The site on the KEOPS complex Cgi121-like subunit posed a problem of mixed chemistry. Leucines and isoleucines lay among carboxylates, amides and loop backbone, so a partner had to cover hydrocarbon while compensating neighbouring polar groups for the water they lost. All structures and binding outcomes described here came from computation rather than measurement.

Target sequence: MKTVATTTSIDDIDRFLTAIESISEATGATIQCFDADYVAGERHLRRAVDLAERARQQGTAIADDPAVEILLYAAGRRQINHALEMGVDVGETSVAGVVTGGDEAAAEKQLRESLGATTLDDTDSVELGEEETLRSFFDIADAELSVVDGDLERIILERVALLDVEK

Starting 70-residue minibinder: RAARAFYEFFLRRFPDLLRKIARLAREFFGDDFPDPEKVTEEELVEFLEEVDDPEFNAALLEALNEAAAQ

Predicted structure:
Amino acid sequence: MKTVATTTSIDDIDRFLTAIESISEATGATIQCFDADYVAGERHLRRAVDLAERARQQGTAIADDPAVEILLYAAGRRQINHALEMGVDVGETSVAGVVTGGDEAAAEKQLRESLGATTLDDTDSVELGEEETLRSFFDIADAELSVVDGDLERIILERVALLDVEK
Amino acid sequence: RAARAFYEFFLRRFPDLLRKIARLAREFFGDDFPDPEKVTEEELVEFLEEVDDPEFNAALLEALNEAAAQ
């Protein structure tokens, strides 16, 4: 698995999604992109990828499309319209992307190029996760956060894993 | 926003998908959903953004997967 995080300007979401699809077809990689404000960290994306792959192998996947399954696990949501709140939208935004399977090195490079068309180079530091956004989206109460001494990512990793046990 | 962009992307790429999903919504929600042969893309996307039904969600994901596989 490879991850990409950068600030970009998305003028045409249809063109962006078409570019992602083309990279995936050319490289054989599964690619999913998120609003970086909704991503707690690399472990969050790693957990989502691992659980989505396990669900597919066990025949318990919610969605047949691997990229959609990663989105559902990353959001901890079984309904796609709820999970899509953390998806990429038009405008200036910070994007976190994940690449898994196929030629990951080629897919990562091409994804960075697509994201960098209107932004600075790939060495820029992008902060993952916005606390108010994460707490609102994952429904994290003060009491929960207190139990983990403010470690939001730890709670979100549990939320992601709970999707797997819901019946 | 992101949900709107996602639905618009799929509906525009797969011409028959709009009517297929509209008919599916009518099957699930009856008279609460407008005439599936006359509903516009904008109306369908607005509905999809607001729907909160696990069984419909599963059927919707199947329809999207079938369209993408063609």

The binder's first helix laid F6 against target I80 and L84, and F9 against target D14, L17 and T18. Its third helix, the following loop and N57 in its fourth helix formed hydrogen bonds along target R78 to N81. Each step modified the best design so far, called the parent sequence.

The first step swapped L to Y at position 48 and D to T at position 52: by prediction, a far worse binder. The backbone of L48 had hydrogen-bonded to target N81, and loop residue D52 to target Q79. The variant could not be placed reliably, leaving the cause unresolved.

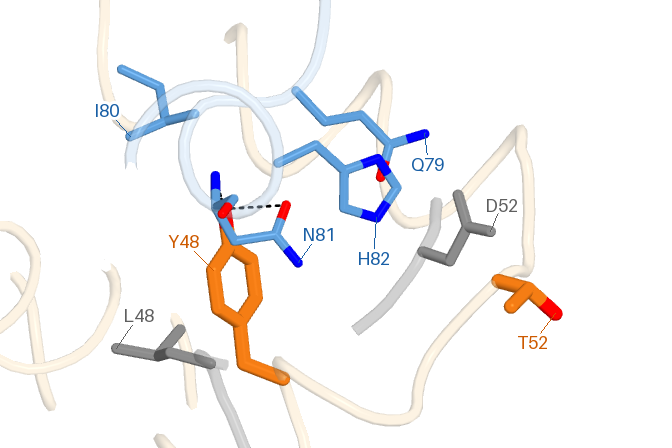
L to Y at position 48 and D to T at position 52 near target Q79 and N81, with old side chains gray, new ones orange and target residues blue. Only one of the repeated predictions is pictured each time, with dashes for its possible hydrogen bonds; only those that persist from model to model count as bonds in the text.

Next came A to L at position 2, F to M at position 9, R to K at position 13 and L to I at position 48. In silico, affinity fell far below that of the parent sequence. No dependable complex emerged, and the swaps had put several contacts at risk, including F9's packing and binder R13's salt bridge to target E21.

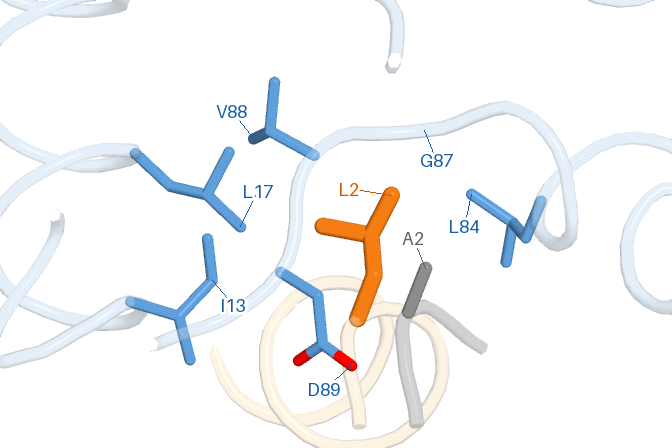
A to L at position 2, beside target L84, G87 and D89.

I judged A to R at position 5, F to R at position 9, V to A at position 51 and N to D at position 65 a heavy loser in predicted binding. The binding mode became uncertain. Arginine may have crowded target I13, where little A5 had fitted, or the aspartate may have repelled target D64.

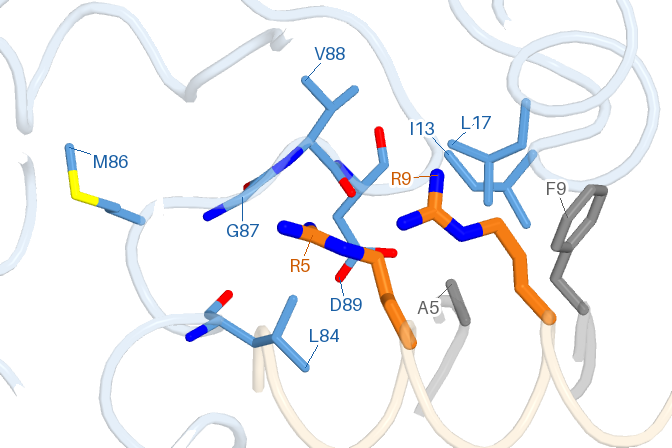
F to R at position 9 and A to R at position 5, overlaid on the earlier pose near target I13 and L17.

Swapping A to Y at position 2 and A to R at position 68 gave a better predicted binder, which became the parent sequence. A2 had touched target G87 and bonded through its backbone to D89. Tyrosine gave up that bond but spread across target I13, L17, L84, G87 and V88. In the fourth helix, R68 formed a salt bridge to target D65, where alanine had made no lasting contact. Either could have supplied the gain.

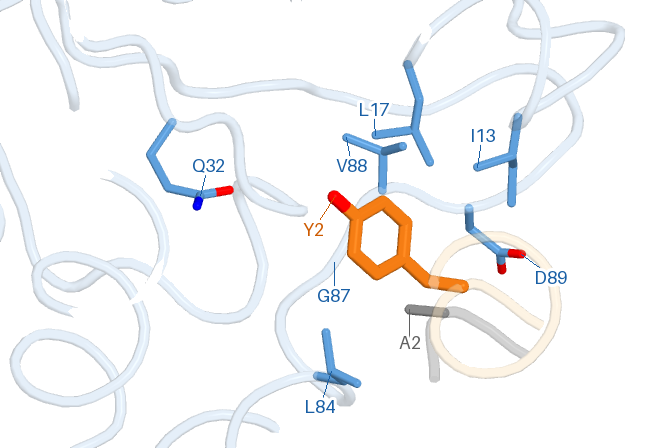
A to Y at position 2, among target I13, L17, L84 and V88.

The next step combined R to K at position 1, Y to Q at position 2, F to R at position 9 and L to M at position 64. Computed affinity improved, and all four were carried forward. Where phenylalanine had only packed, R9 formed salt bridges to target D14 and E21, hydrogen-bonded to T18 and the D14 backbone, and rested on L17, although binder R13 lost its bridge to E21. Arginine's hydrocarbon stem and charged tip seemed suited to this patch, even though the same swap had belonged to an earlier losing set. Q2 traded some of tyrosine's packing for a bond to the target V88 backbone, M64 reached target I80, and K1 only grazed the surface.

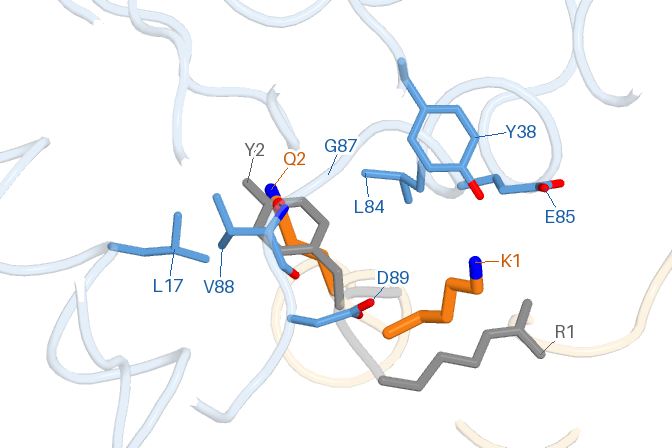
Y to Q at position 2 and R to K at position 1, near target G87, V88 and D89.

I rated L to E at position 48 with N to P at position 65 a severe loss for predicted binding. Binder N65 had hydrogen-bonded to the backbone of target I62 and D64. Proline could donate no such bonds and may have distorted the fourth helix, but there was no trustworthy pose to separate its effect from the glutamate's.

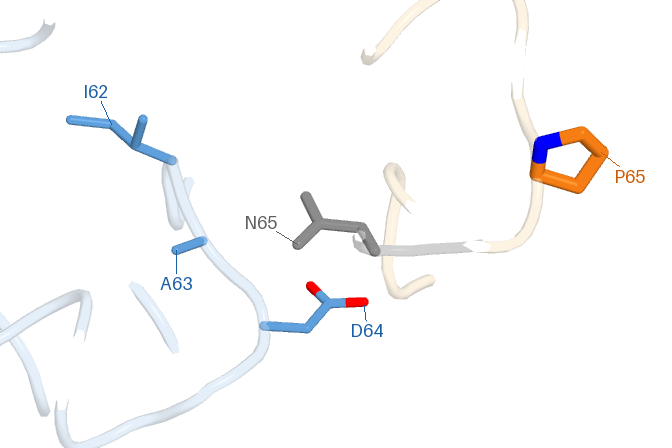
N to P at position 65, overlaid on the earlier pose beside target I62, A63 and D64.

Swapping K to R at position 1 and Q to A at position 2 was, by prediction, a neutral change, and the parent sequence stood. Alanine kept contact with target G87 but gave up L84 and V88, while the R1 backbone bonded to target D89. The changes may have been minor or may have cancelled.

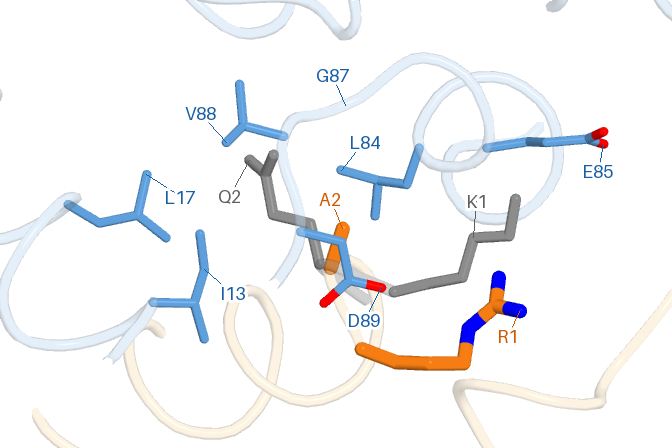
Q to A at position 2 and K to R at position 1, near target L84, G87 and D89.

With K to R at position 1 and R to F at position 9, modelled affinity declined steeply. Phenylalanine covered target L17, T18 and E21 but offered none of R9's polar bonds, and the return of binder R13's bridge to E21 apparently did not compensate. Since R1 had just been tolerated, position 9 was the likelier cause, though binder Q2 and D53 also lost hydrogen bonds.

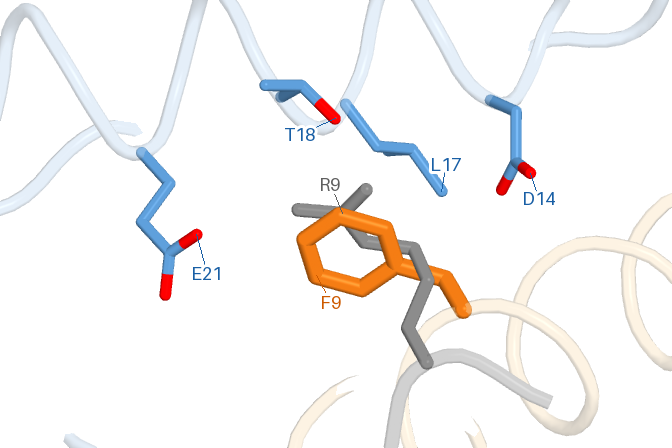
R to F at position 9, facing target D14, L17, T18 and E21.

I counted F to Q at position 10 with V to I at position 45 a winner for predicted binding, and both entered the parent sequence. Neither position, in the first and third helices respectively, held a steady contact with the target before or after, and a few contacts elsewhere lapsed. The interface did not explain the gain.

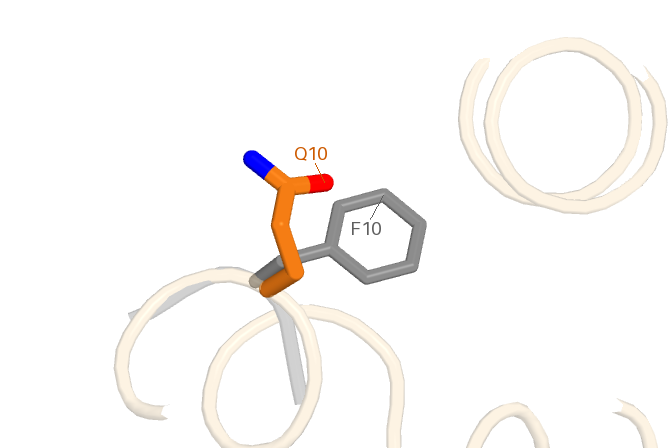
F to Q at position 10, with no target residue near enough to draw.

Swapping R to K at position 9 and D to T at position 53 produced a far worse predicted binder. T53 preserved the loop's backbone bond to target Q79. Lysine still engaged target D14, L17 and T18, but lost the bridge to E21 and the bond to the D14 backbone. Charge alone seemed insufficient, perhaps because an ammonium group could not span the partners that arginine's broad guanidinium had reached.

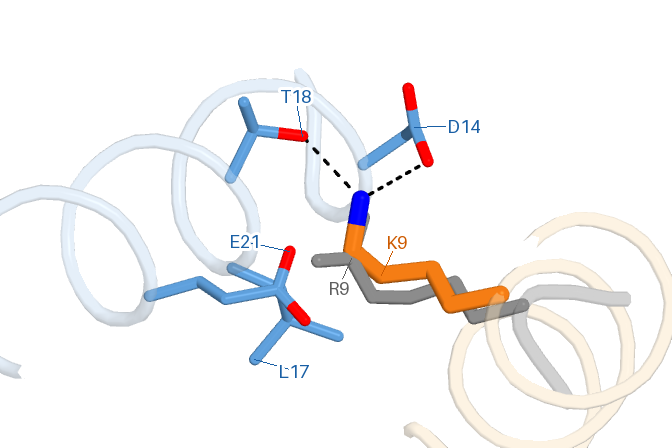
R to K at position 9, facing target D14, L17, T18 and E21.

After R to H at position 9 and L to W at position 60, affinity in silico dropped sharply. Histidine hydrogen-bonded to target D14 and E21 but formed no salt bridges, as expected of a shorter, mostly neutral side chain. Binder Y7 also let go of target N81. Tryptophan's new packing against target I80 apparently could not cover these losses.

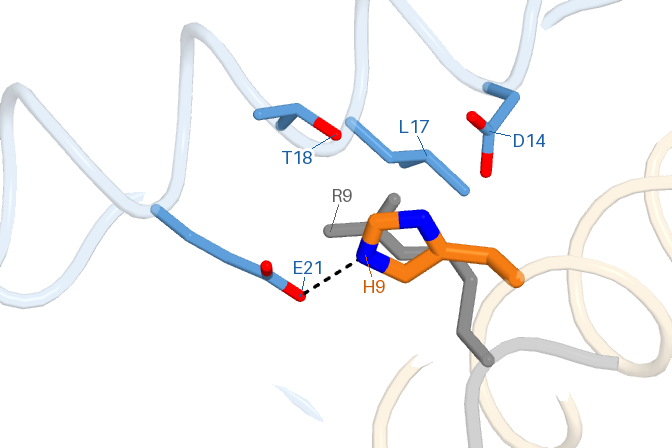
R to H at position 9, facing target D14, L17, T18 and E21.

I called A to G at position 5 with Y to V at position 7 a loser by a wide predicted margin. A5 had rested on target I13, and Y7 had both packed against and hydrogen-bonded to target N81. No convincing pose remained, plausibly because both swaps removed contact surface and put poorer helix formers into the first helix.

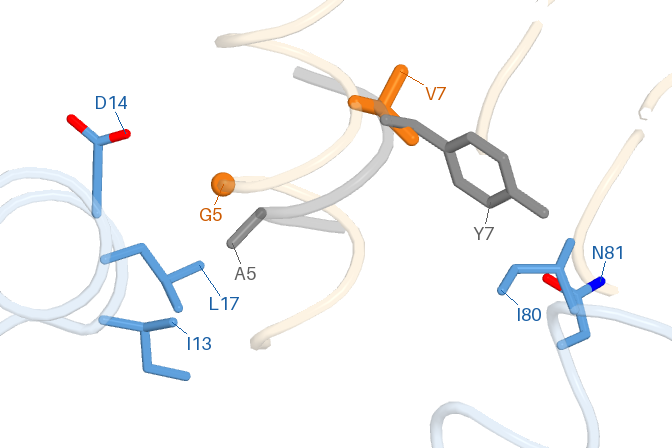
Y to V at position 7 and A to G at position 5, overlaid on the earlier pose near target I13 and N81.

Another step joined Q to A at position 2, L to M at position 17, V to N at position 51 and N to D at position 65: as modelled, a far worse binder. Binder M17 stayed off the interface, and N51 kept the backbone bond to target N81. The new aspartate lost the bond to target I62 and put negative charge beside target D64. Repulsion was a reasonable suspect, especially as alanine at position 2 had been tolerated before.

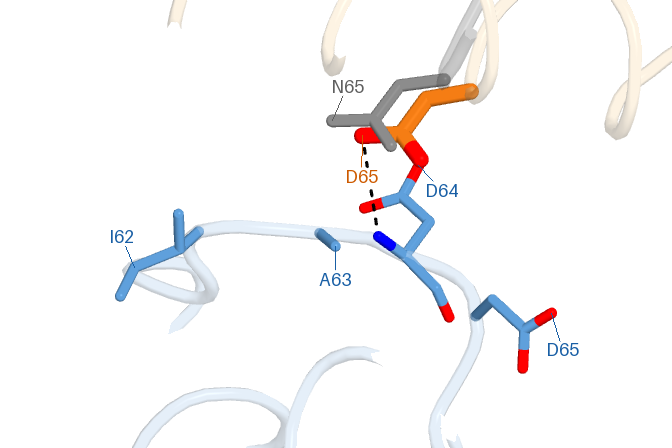
N to D at position 65, beside target I62, A63, D64 and D65.

With Q to V at position 2, E to N at position 49, N to Y at position 57 and R to N at position 68, computed affinity fell far below that of the parent sequence. Valine and tyrosine added packing but forfeited hydrogen bonds to the target backbone, valine at V88 and tyrosine at R78 and I80. N68 lost the bridge to target D65, while position 49 had little contact to lose. Extra packing appeared a poor substitute for these polar bonds.

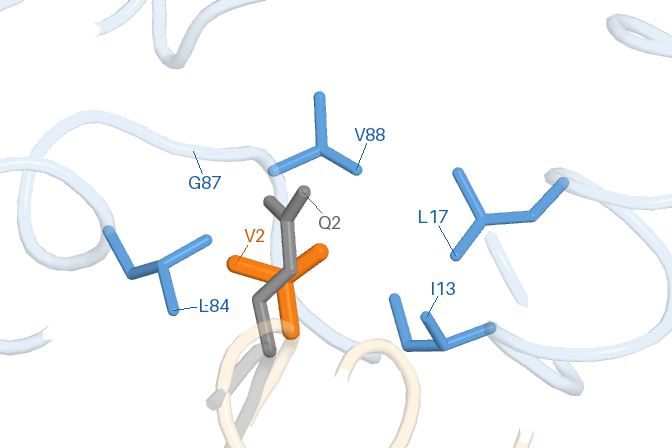
Q to V at position 2, among target I13, L84, G87 and V88.

I judged K to R at position 1 with N to D at position 57 a loser for predicted binding. R1 gained a salt bridge to target D35 and a hydrogen bond to Y38. Aspartate bonded to target Q79 but, lacking asparagine's amide donor, no longer held the backbone of R78 and I80, which probably outweighed those gains.

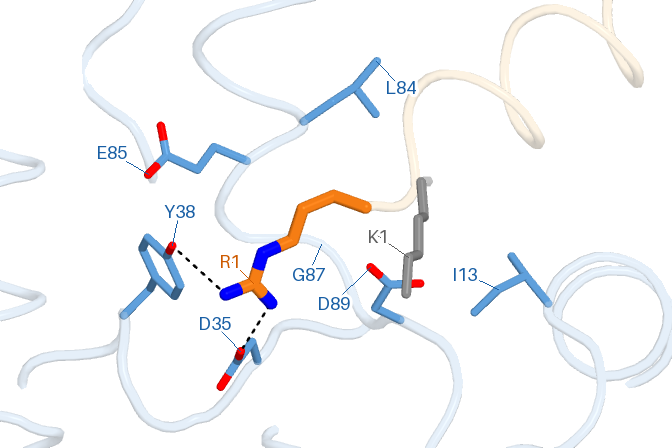
K to R at position 1, near target D35, Y38, E85 and D89.

Swapping Q to S at position 2 and R to Y at position 9 gave a far worse predicted binder. The short serine lost target G87 and V88 and merely brushed D89. Tyrosine lay on target L17 and T18 without engaging either neighbouring carboxylate, consistent with an aromatic ring answering only the nonpolar part of that patch.

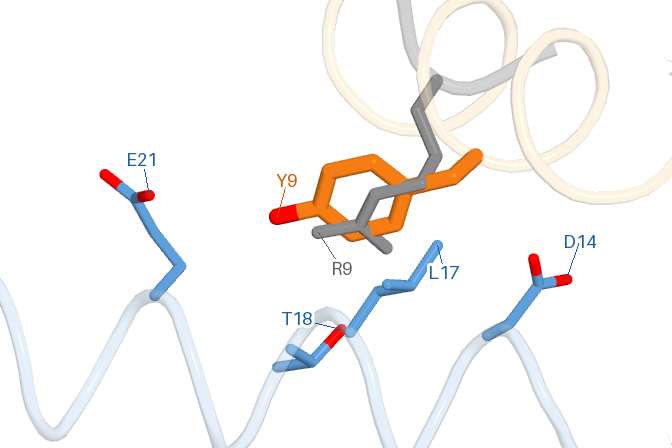
R to Y at position 9, facing target D14, L17, T18 and E21.

The best design emerged from the ninth step and was predicted to bind far better than the start, with a confidently modelled interface. Its new residues were K1, Q2, R9, Q10, I45, M64 and R68.

Final sequence: KQARAFYERQLRRFPDLLRKIARLAREFFGDDFPDPEKVTEEELIEFLEEVDDPEFNAALLEAMNEARAQ

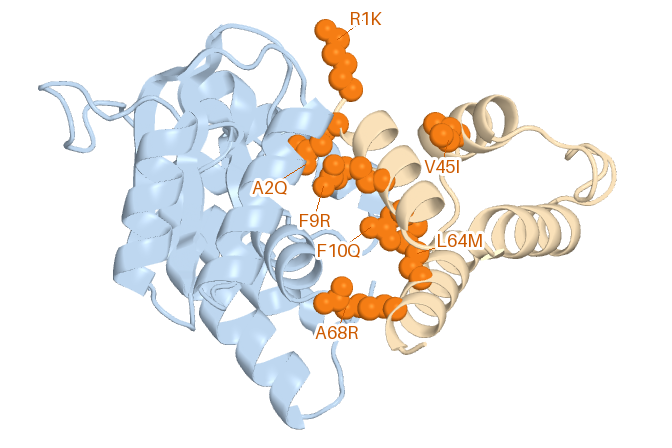
The whole final complex, with the target pale blue, the binder pale orange and side chains that differ from the start as orange spheres.

No swap was tested alone, so the lessons remained inferences. The predictions favored arginine at binder position 9, spanning target D14 and E21, and every step replacing it with lysine, histidine or an aromatic residue fared far worse. They also favored asparagines at positions 57 and 65 to bond with target backbone, and arginine at position 68 opposite target D65. Binder A3, A5 and F6 supplied nonpolar cover for target L84, I13 and I80, while Y7 and the segment from 48 to 53 held target N81 and Q79. Positions 1 and 2 seemed more forgiving. The changes to avoid were acids at positions 57 and 65, glycine or proline in the contacting helices, and bulk gained at the expense of well-placed hydrogen bonds.